# Designing a minibinder for dephospho-CoA kinase

The target is dephospho-CoA kinase from the Patescibacteria group.

Target sequence: MTAKNMIIGLTGKMAAGKGTVAGYLVEQGYVYHSLSDVLRGELERRGVPESIPNLIDVGNELRTIEGPGVLGKRILKMIQDADENKALADSIRHPAEIQALRHIQEFYLIGVDAPQAIRYKRMAARGRSGDEMTFDQFQENDNKQLKSDDPNSQQILDCLKQADYTIVNEGSLDELRQKIDSILKEMDRSAK

Starting binder sequence: SKEKILERFAKYAKSFVEKNPLARKLIKEIKKKPENYQEIIKKFEEKVAKGNSEESEELLDFAEFLRAFYERYIKTGKISAEEFFSALGFEPGQ

Folding the sequences together gives this model.
Amino acid sequence: MTAKNMIIGLTGKMAAGKGTVAGYLVEQGYVYHSLSDVLRGELERRGVPESIPNLIDVGNELRTIEGPGVLGKRILKMIQDADENKALADSIRHPAEIQALRHIQEFYLIGVDAPQAIRYKRMAARGRSGDEMTFDQFQENDNKQLKSDDPNSQQILDCLKQADYTIVNEGSLDELRQKIDSILKEMDRSAK
Amino acid sequence: SKEKILERFAKYAKSFVEKNPLARKLIKEIKKKPENYQEIIKKFEEKVAKGNSEESEELLDFAEFLRAFYERYIKTGKISAEEFFSALGFEPGQ
């Protein structure tokens, strides 16, 4: 039986382990795409040099002009143009992006979460010694990403509520992989 | 199988290396001294974490993947570092 074409979307809280989840899905044969690739493509089309400020500016412009779902619509086109059986759409951060992707029959959203204390520890460990982020600073930034007053900005909490499956990454790498395996098996049953 | 896993990881890592100079530098530094991968990845993370952007988050996710891949496959000997770098298109170190 030939495997059906499938797109897995990823969304998640800051420092929850989304990269580890993405890597394991790649191990299972999913071809990686990110919503940031849409932004890079737009800068290339405009002849504008890639830089962090330019990626932010073009993203804000696209969402303002074409709506908050624009990156989801365009990444779907990119995946379809690549004609891939199994694809991963990473960095989903707005419910309208999810709505755009759910127009296809075989889209599933995985939300990646972890307890805030664990996420803080991971972020603090990435900084230089003596330059550590405080928990209050982390929490303030985390809250802004989870729910913004600007309807066109990141809405991670709302995305997580719409996930078909949620992984809480609070244990070992083996436990995380087991959770992903279980989700993939369930997806195969649902895709029938 | 080892060959399918290596192919998939190399394709994934290559997509970052071809698009991002920092990711390319990270891989080249690890290739020079594979035994130092933890320190090399940590220094990369320190530099990238200052960015506070979608691109910075993706690069941190890439670093997270690379650390896990190295721990699971390279450190254990299931895949050699030279097999991985060769799959990325880098010349063997020896």
């Amino acid at each position: 039986m030939t495997a059906k074409n499938m797109i897995i979307g990823l969304t998640g809280k800051m420092a929850a382990g989304k990269g580890t989840v993405a890597g394991y899905l790649v191990e299972q044969g999913y071809v990686y795409h990110s919503l940031s690739d849409v932004l890079r493509g737009e800068l290339e089309r405009r002849g504008v040099p890639e830089s962090i400020p330019n990626l932010i500016d073009v993203g804000n412009e696209l969402r303002t002009i074409e709506g908050p779902g624009v990156l989801g619509k365009r990444i779907l086109k990119m995946i379809q143009d690549a004609d891939e059986n199994k694809a991963l759409a990473d960095s989903i951060r707005h419910p309208a992006e999810i709505q755009a992707l759910r127009h296809i029959q075989e889209f599933y959203l995985i939300g990646v979460d972890a307890p805030q204390a664990i996420r803080y520890k991971r972020m603090a460990a990435r900084g230089r010694s003596g330059d550590e982020m405080t928990f209050d600073q982390f929490q303030e930034n985390d809250n802004k990403q989870l729910k913004s007053d600007d309807p066109n900005s990141q809405q991670i909490l709302d995305c997580l509520k719409q996930a078909d499956y949620t992984i809480v990454n609070e244990g070992s790498l083996d436990e995380l992989r087991q959770k992903i395996d279980s989700i993939l098996k369930e997806m195969d049953r649902s895709a029938k | 199988s080892k060959e399918k896993i290596l192919e998939r990881f190399a394709k994934y890592a290559k997509s970052f290396v071809e698009k991002n100079p920092l990711a390319r530098k990270l891989i080249k530094e690890i290739k020079k001294k594979p035994e130092n991968y933890q320190e090399i990845i940590k220094k990369f993370e320190e530099k990238v974490a200052k960015g506070n952007s979608e691109e910075s988050e993706e690069l941190l996710d890439f670093a997270e993947f690379l650390r896990a891949f190295y721990e699971r496959y390279i450190k254990t000997g299931k895949i050699s570092a030279e097999e991985f770098f060769s799959a990325l298109g880098f010349e063997p170190g020896q």

Every structure here is computed, and each effect comes from comparing predicted interfaces rather than from measurement.

## Step 1: Y12N

Problem: Tyr12, in the binder's first helix, rests against the target's Val26 and Tyr32. What happens if it becomes asparagine?

Solution: Predicted binding is greatly reduced, and the model cannot place the binder reliably. A small polar amide probably cannot cover this hydrophobic patch as the ring does. The starting design remains the current lead.

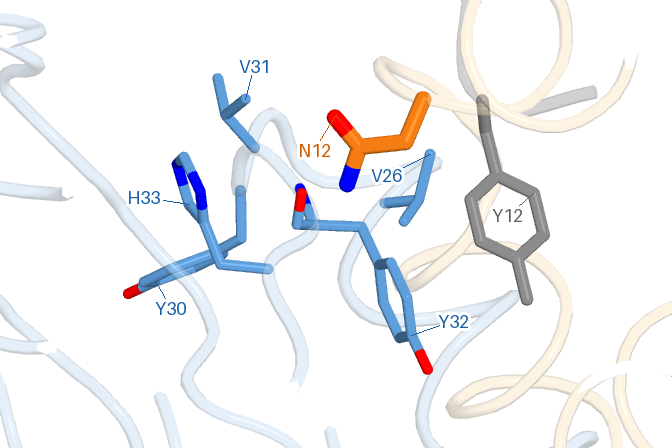
Y12N overlaid on the earlier pose near the target's Val26 and Tyr32, with the old side chain gray, the new one orange and target residues blue. Only one of the repeated predictions is pictured each time, with dashes for its possible hydrogen bonds; the text follows the consensus of the predictions, so the two can differ.

## Step 2: E58V and F65L

Problem: In binder helix 4, Glu58 hydrogen-bonds to the target's Ser34, Ser36 and Ser91 and forms a salt bridge with Arg40, while Phe65 only grazes Gly19 and Gly23. How do valine at 58 and leucine at 65 fare together?

Solution: The pair is predicted to be very harmful, leaving no dependable pose, and is dropped. Losing the carboxylate's polar network is the likelier cause, but the two effects cannot be separated.

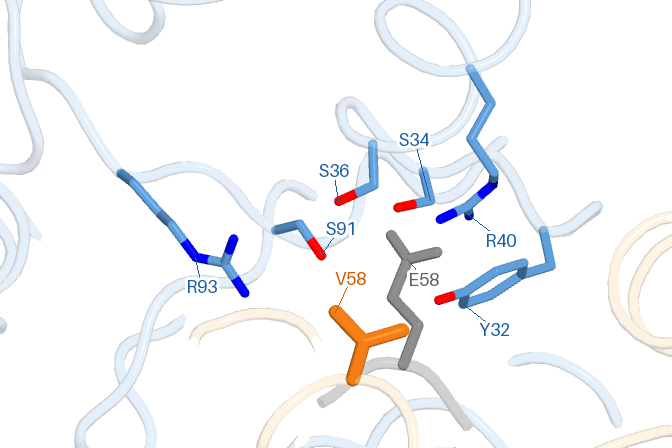
E58V beside the target's Ser34, Ser36, Arg40 and Ser91.

## Step 3: L60V

Problem: The binder's Leu60, also in helix 4, leans on the target's Arg126. What does the shorter valine do?

Solution: Predicted binding is greatly improved, and this becomes the current lead. The binder shifts, bringing Val60 against the target's Met14. Binder Glu46 leaves Gly127 and Arg128 for Glu132 and Met133, and Glu45 lets go of Arg126. A side chain that branches close to the backbone may allow a better seating of the whole binder.

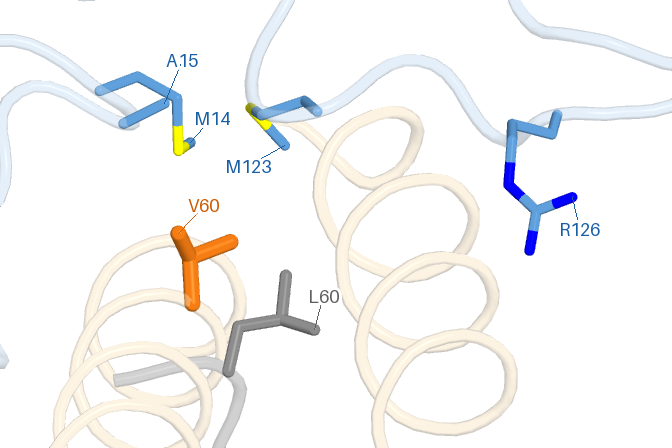
L60V among the target's Met14, Ala15, Met123 and Arg126.

## Step 4: K50E

Problem: Lys50, in binder helix 3, lies against the target's Met133. Does reversing its charge matter?

Solution: Predicted binding is essentially unchanged, so Lys50 stays. Glu50 forms a salt bridge with the target's Arg128, but binder Glu46 loses its hold on Glu132 and Met133. The gain and loss may cancel.

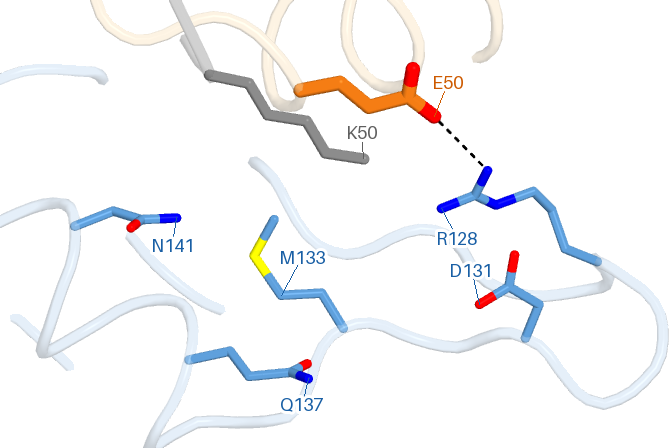
K50E near the target's Arg128 and Met133.

## Step 5: E46Q

Problem: Glu46, in binder helix 3, touches the target's Glu132 and Met133 and hydrogen-bonds to the Met133 backbone. What if it becomes glutamine?

Solution: The replacement is predicted to be harmless but no help, and is not kept. Gln46 bonds instead to the backbone of the target's Met123 and lies along Met123, Ala124 and Ala125. It seems to trade one foothold for another.

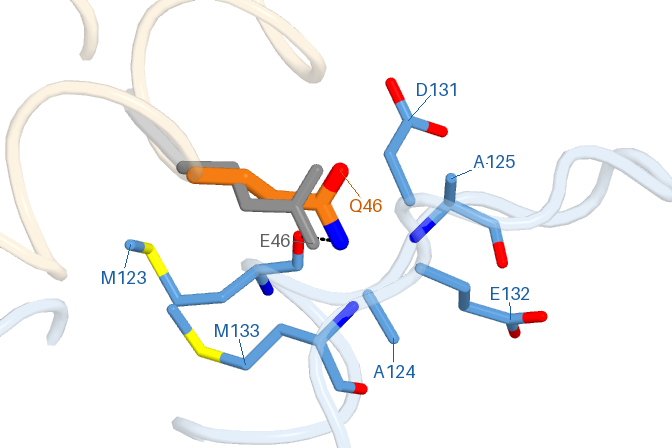
E46Q with the target's Met123, Ala125, Glu132 and Met133.

## Step 6: E46N

Problem: With the binder's Glu46 still against the target's Glu132 and Met133, how does asparagine, a shorter amide, compare?

Solution: It is predicted to improve binding and joins the current lead. Asn46 hydrogen-bonds to the target's Met123 backbone while staying in touch with Glu132 and Met133. Glutamine also removes the charge and makes that bond, so the advantage probably lies in how the shorter side chain fits.

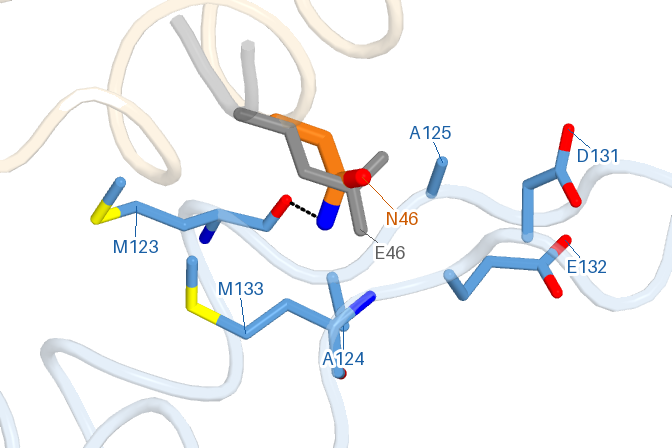
E46N with the target's Met123, Glu132 and Met133.

## Step 7: K43H

Problem: Lys43, in binder helix 3, has no lasting contact with the target. Would histidine make a difference?

Solution: By the model, the variant is about as likely to bind as the current lead, which keeps Lys43. His43 merely brushes the target's Ala125, probably too lightly to matter.

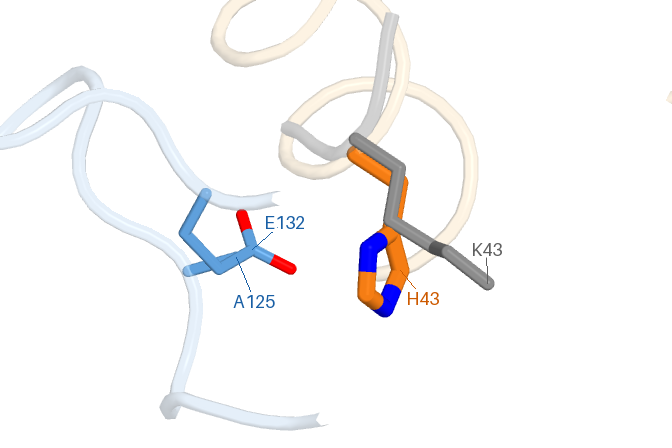
K43H near the target's Ala125 and Glu132.

## Step 8: E64R

Problem: Glu64, in binder helix 4, hydrogen-bonds to the backbone of the target's Gly17, Lys18 and Gly19, and its own backbone bonds to Thr20. What follows from putting arginine here?

Solution: This is expected to hurt badly, and no trustworthy pose emerges. The glycine-rich segment resembles a phosphate-binding loop, whose backbone NH groups welcome an anion. A long, positive side chain probably suits neither the space nor the chemistry. Glu64 is retained.

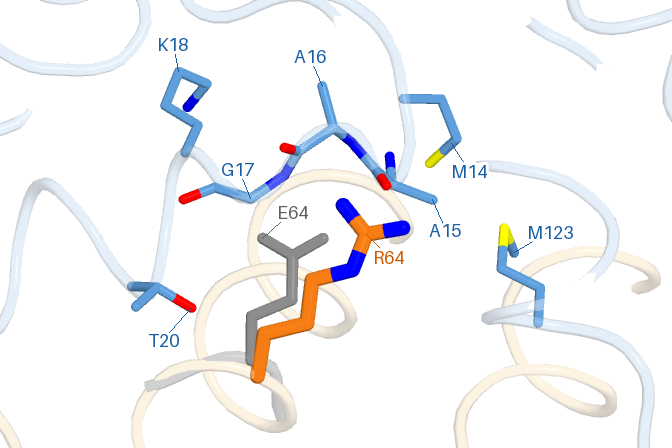
E64R overlaid on the earlier pose beside the target's Ala15, Gly17, Lys18 and Thr20.

## Step 9: D61E

Problem: Asp61, in binder helix 4, forms a salt bridge with the target's Lys18, touches Gly19 and sits near the like-charged Asp90. What does lengthening it to glutamate do?

Solution: Predicted binding stays about the same, and Asp61 remains. Glu61 keeps the same partners, suggesting that either acid can reach Lys18.

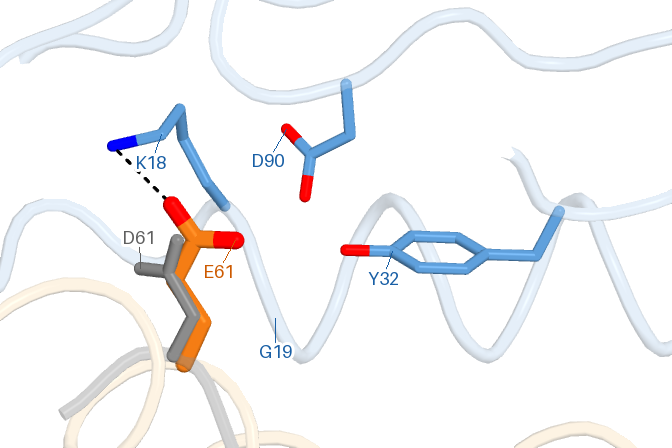
D61E with the target's Lys18, Gly19 and Asp90.

## Step 10: R8Q

Problem: Arg8, in binder helix 1, touches the target's Val26 and Gly29 and hydrogen-bonds to the Glu27 backbone. How does glutamine fare?

Solution: It is predicted to impair binding and is set aside. Gln8 keeps only Val26, and the binder's neighboring Phe9 loses Gly23 and Glu27. Arginine's reach probably helps fasten this helix to the end of the target's helix.

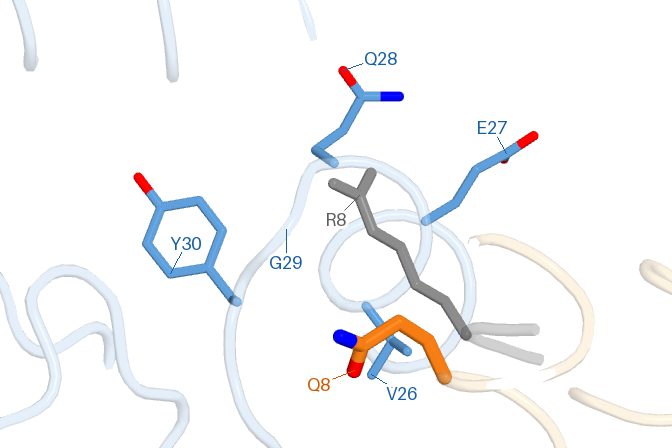
R8Q beside the target's Val26, Glu27 and Gly29.

## Step 11: E57L and V60W

Problem: In binder helix 4, Glu57 touches the target's Met14, pairs with Arg93 and hydrogen-bonds to Gln145, while Val60 sits on Met14 and Ala15. What about leucine at 57 with tryptophan at 60?

Solution: The variant is less likely to bind, by the model, and neither replacement is kept. Leu57 touches Met14 and Gln145 without the polar bonds. Trp60 spreads over Ala15, Met123 and Arg126, and binder Asn46 loses its bond to Met123. Lost charge, added bulk or both could be responsible.

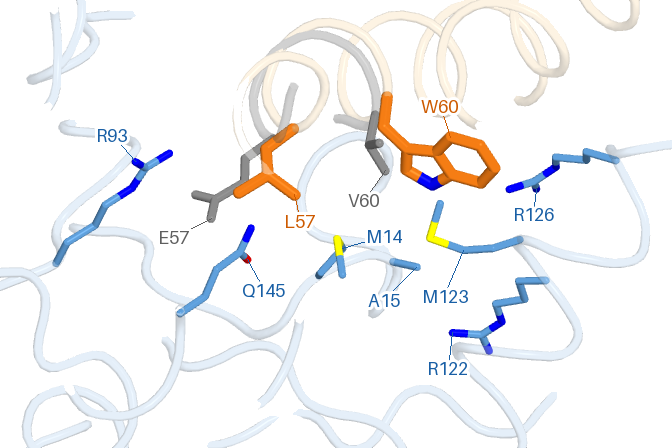
E57L and V60W among the target's Met14, Ala15, Arg93, Met123, Arg126 and Gln145.

## Step 12: E58D

Problem: In the current lead, Glu58 hydrogen-bonds to the target's Ser34 and Ser36 and pairs with Arg40. What changes with aspartate?

Solution: The swap is predicted to be neutral, and Glu58 stays. Asp58 bonds to Ser36 and Ser91 and forms salt bridges with Arg40 and Arg93. This polar site apparently offers partners to an acid of either length.

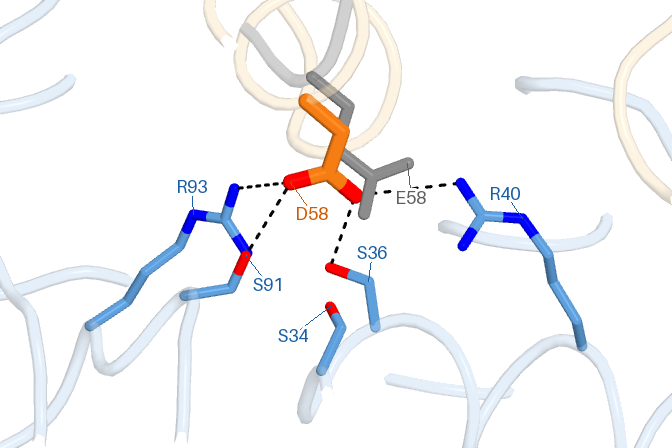
E58D with the target's Ser34, Ser36, Arg40, Ser91 and Arg93.

## Step 13: R8L

Problem: The binder's Arg8 lies on the target's Val26 and Gly29 and bonds to the Glu27 backbone. What does hydrophobic leucine do here?

Solution: Predicted binding is sharply reduced, so Arg8 is retained. Like glutamine, Leu8 touches only Val26, and binder Asn46 also loses its bond to Met123. Both substitutes give up the Glu27 hydrogen bond, which suggests it matters, though the contacts do not clearly explain why leucine costs more.

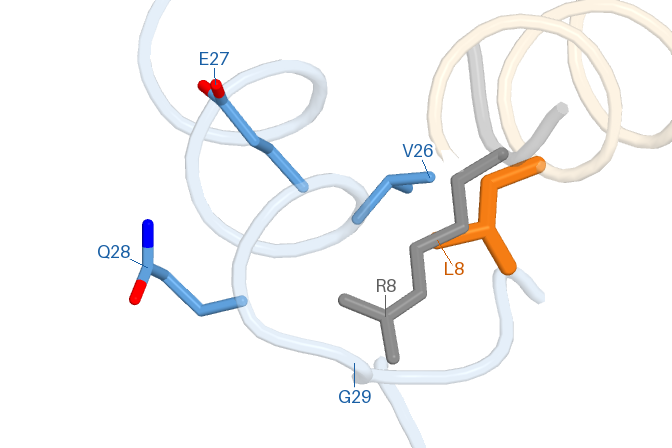
R8L beside the target's Val26, Glu27 and Gly29.

## Step 14: N52Y and D61L

Problem: Asn52, in a binder loop, touches the target's Asn141 and hydrogen-bonds to Gln145, while Asp61 pairs with Lys18. How do tyrosine at 52 and leucine at 61 fare together?

Solution: They are expected to hurt severely, with no reliable binding arrangement, and are discarded. Leucine cannot balance the charge of Lys18, and tyrosine may crowd the loop, but this step cannot divide the blame.

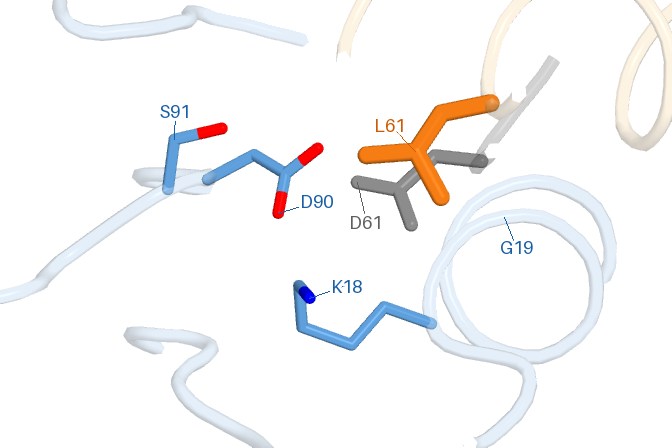
D61L near the target's Lys18, Gly19 and Asp90.

## Step 15: E64W

Problem: The binder's Glu64 bonds to the target's backbone from Gly17 to Gly19. What happens with tryptophan, which is large and uncharged?

Solution: It is predicted to be very harmful, and the model settles on no convincing pose. Glu64 stays. Tryptophan and arginine are both bulky and both lack a carboxylate, so the loop probably needs an anion, a smaller group or both.

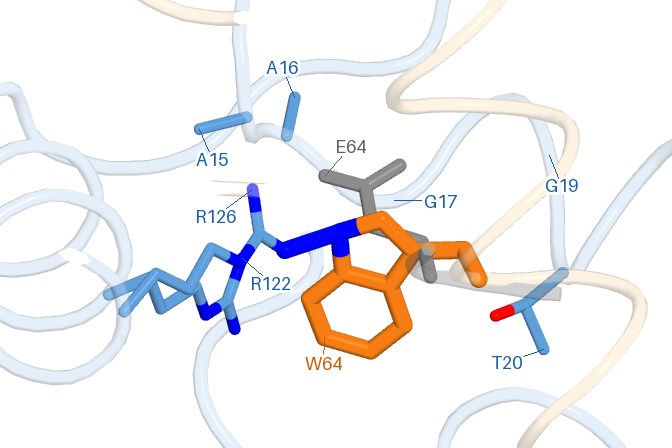
E64W near the target's Ala15, Gly17, Gly19 and Thr20.

## Step 16: V60I

Problem: The binder's Val60 rests on the target's Met14 and Ala15. Does isoleucine, one carbon larger, change anything?

Solution: Predicted binding is about unchanged, and Val60 is kept. Ile60 only skims Ala15 and Met123. Isoleucine shares valine's branching next to the backbone, whereas the original leucine does not, so shape may matter more here than contact with Met14.

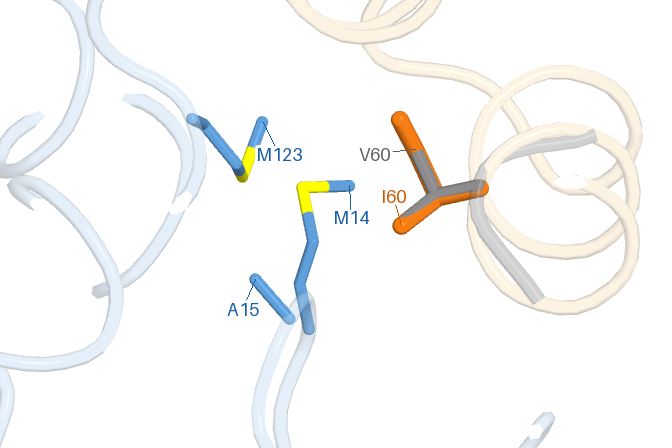
V60I with the target's Met14, Ala15 and Met123.

## Step 17: N52L

Problem: The binder's Asn52 touches the target's Asn141 and bonds to Gln145. What about leucine, similar in size but nonpolar?

Solution: The replacement is predicted to impair binding and is not adopted. Leu52 still touches Asn141 but cannot hydrogen-bond to Gln145, which plausibly accounts for the loss.

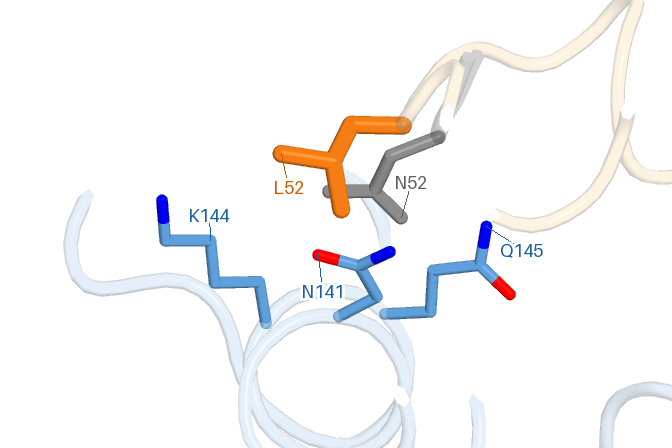
N52L beside the target's Asn141, Lys144 and Gln145.

## Step 18: F9L and S15L

Problem: In binder helix 1, Phe9 lies against the target's Gly23 and Glu27, while Ser15 makes no consistent contact. What if both become leucine?

Solution: The pair is predicted to be helpful and enters the current lead. Leu9 sits on Val26 and Glu27, and Leu15 reaches Tyr32, although binder Arg8 loses touch with Val26. The leucines probably extend the hydrophobic patch around binder Tyr12, but neither can be credited alone.

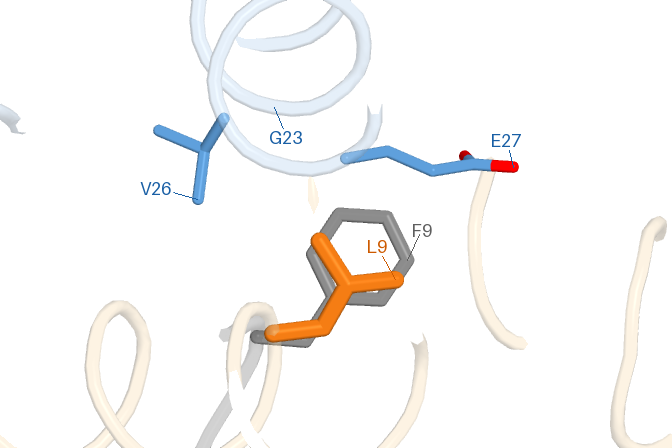
F9L with the target's Gly23, Val26 and Glu27.

## The resulting design

The best design carries L60V, E46N, F9L and S15L. Its predicted binding is greatly improved over the start, and the model is confident in its interface.

Final binder sequence: SKEKILERLAKYAKLFVEKNPLARKLIKEIKKKPENYQEIIKKFENKVAKGNSEESEELVDFAEFLRAFYERYIKTGKISAEEFFSALGFEPGQ

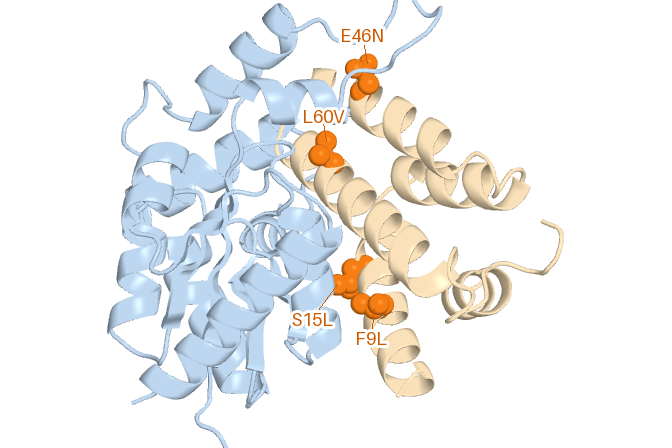
The whole final complex, with the target pale blue, the binder pale orange and side chains that differ from the start as orange spheres.

## What this target wants

The predictions favor acids along binder helix 4. Glu64 meets the target's backbone at Gly17 to Gly19, position 61 pairs with Lys18, and position 58 pairs with Arg40, with either acid serving at the latter two. Glu54 and Glu57 add salt bridges to Arg93, though neither is tested alone. Among these acids, position 60 does best with valine or isoleucine.

On binder helix 1, the model prefers hydrophobic cover for the target's Val26 and Tyr32, supplied by Tyr12 and the paired leucines at 9 and 15, with Arg8 bonding to the Glu27 backbone. Elsewhere it favors short amides: Asn46 for the target's Met123 backbone and Asn52 for Gln145. Binder positions 43 and 50 appear tolerant of the replacements tried.

The predictions argue against bulky or positive residues at 64, a small polar residue at 12, shorter uncharged residues at 8, and leucine at 52 or 60. Every variant that trades an acid at 57, 58 or 61 for a hydrophobic residue also has reduced predicted binding, although each carries a second replacement that may share the cost.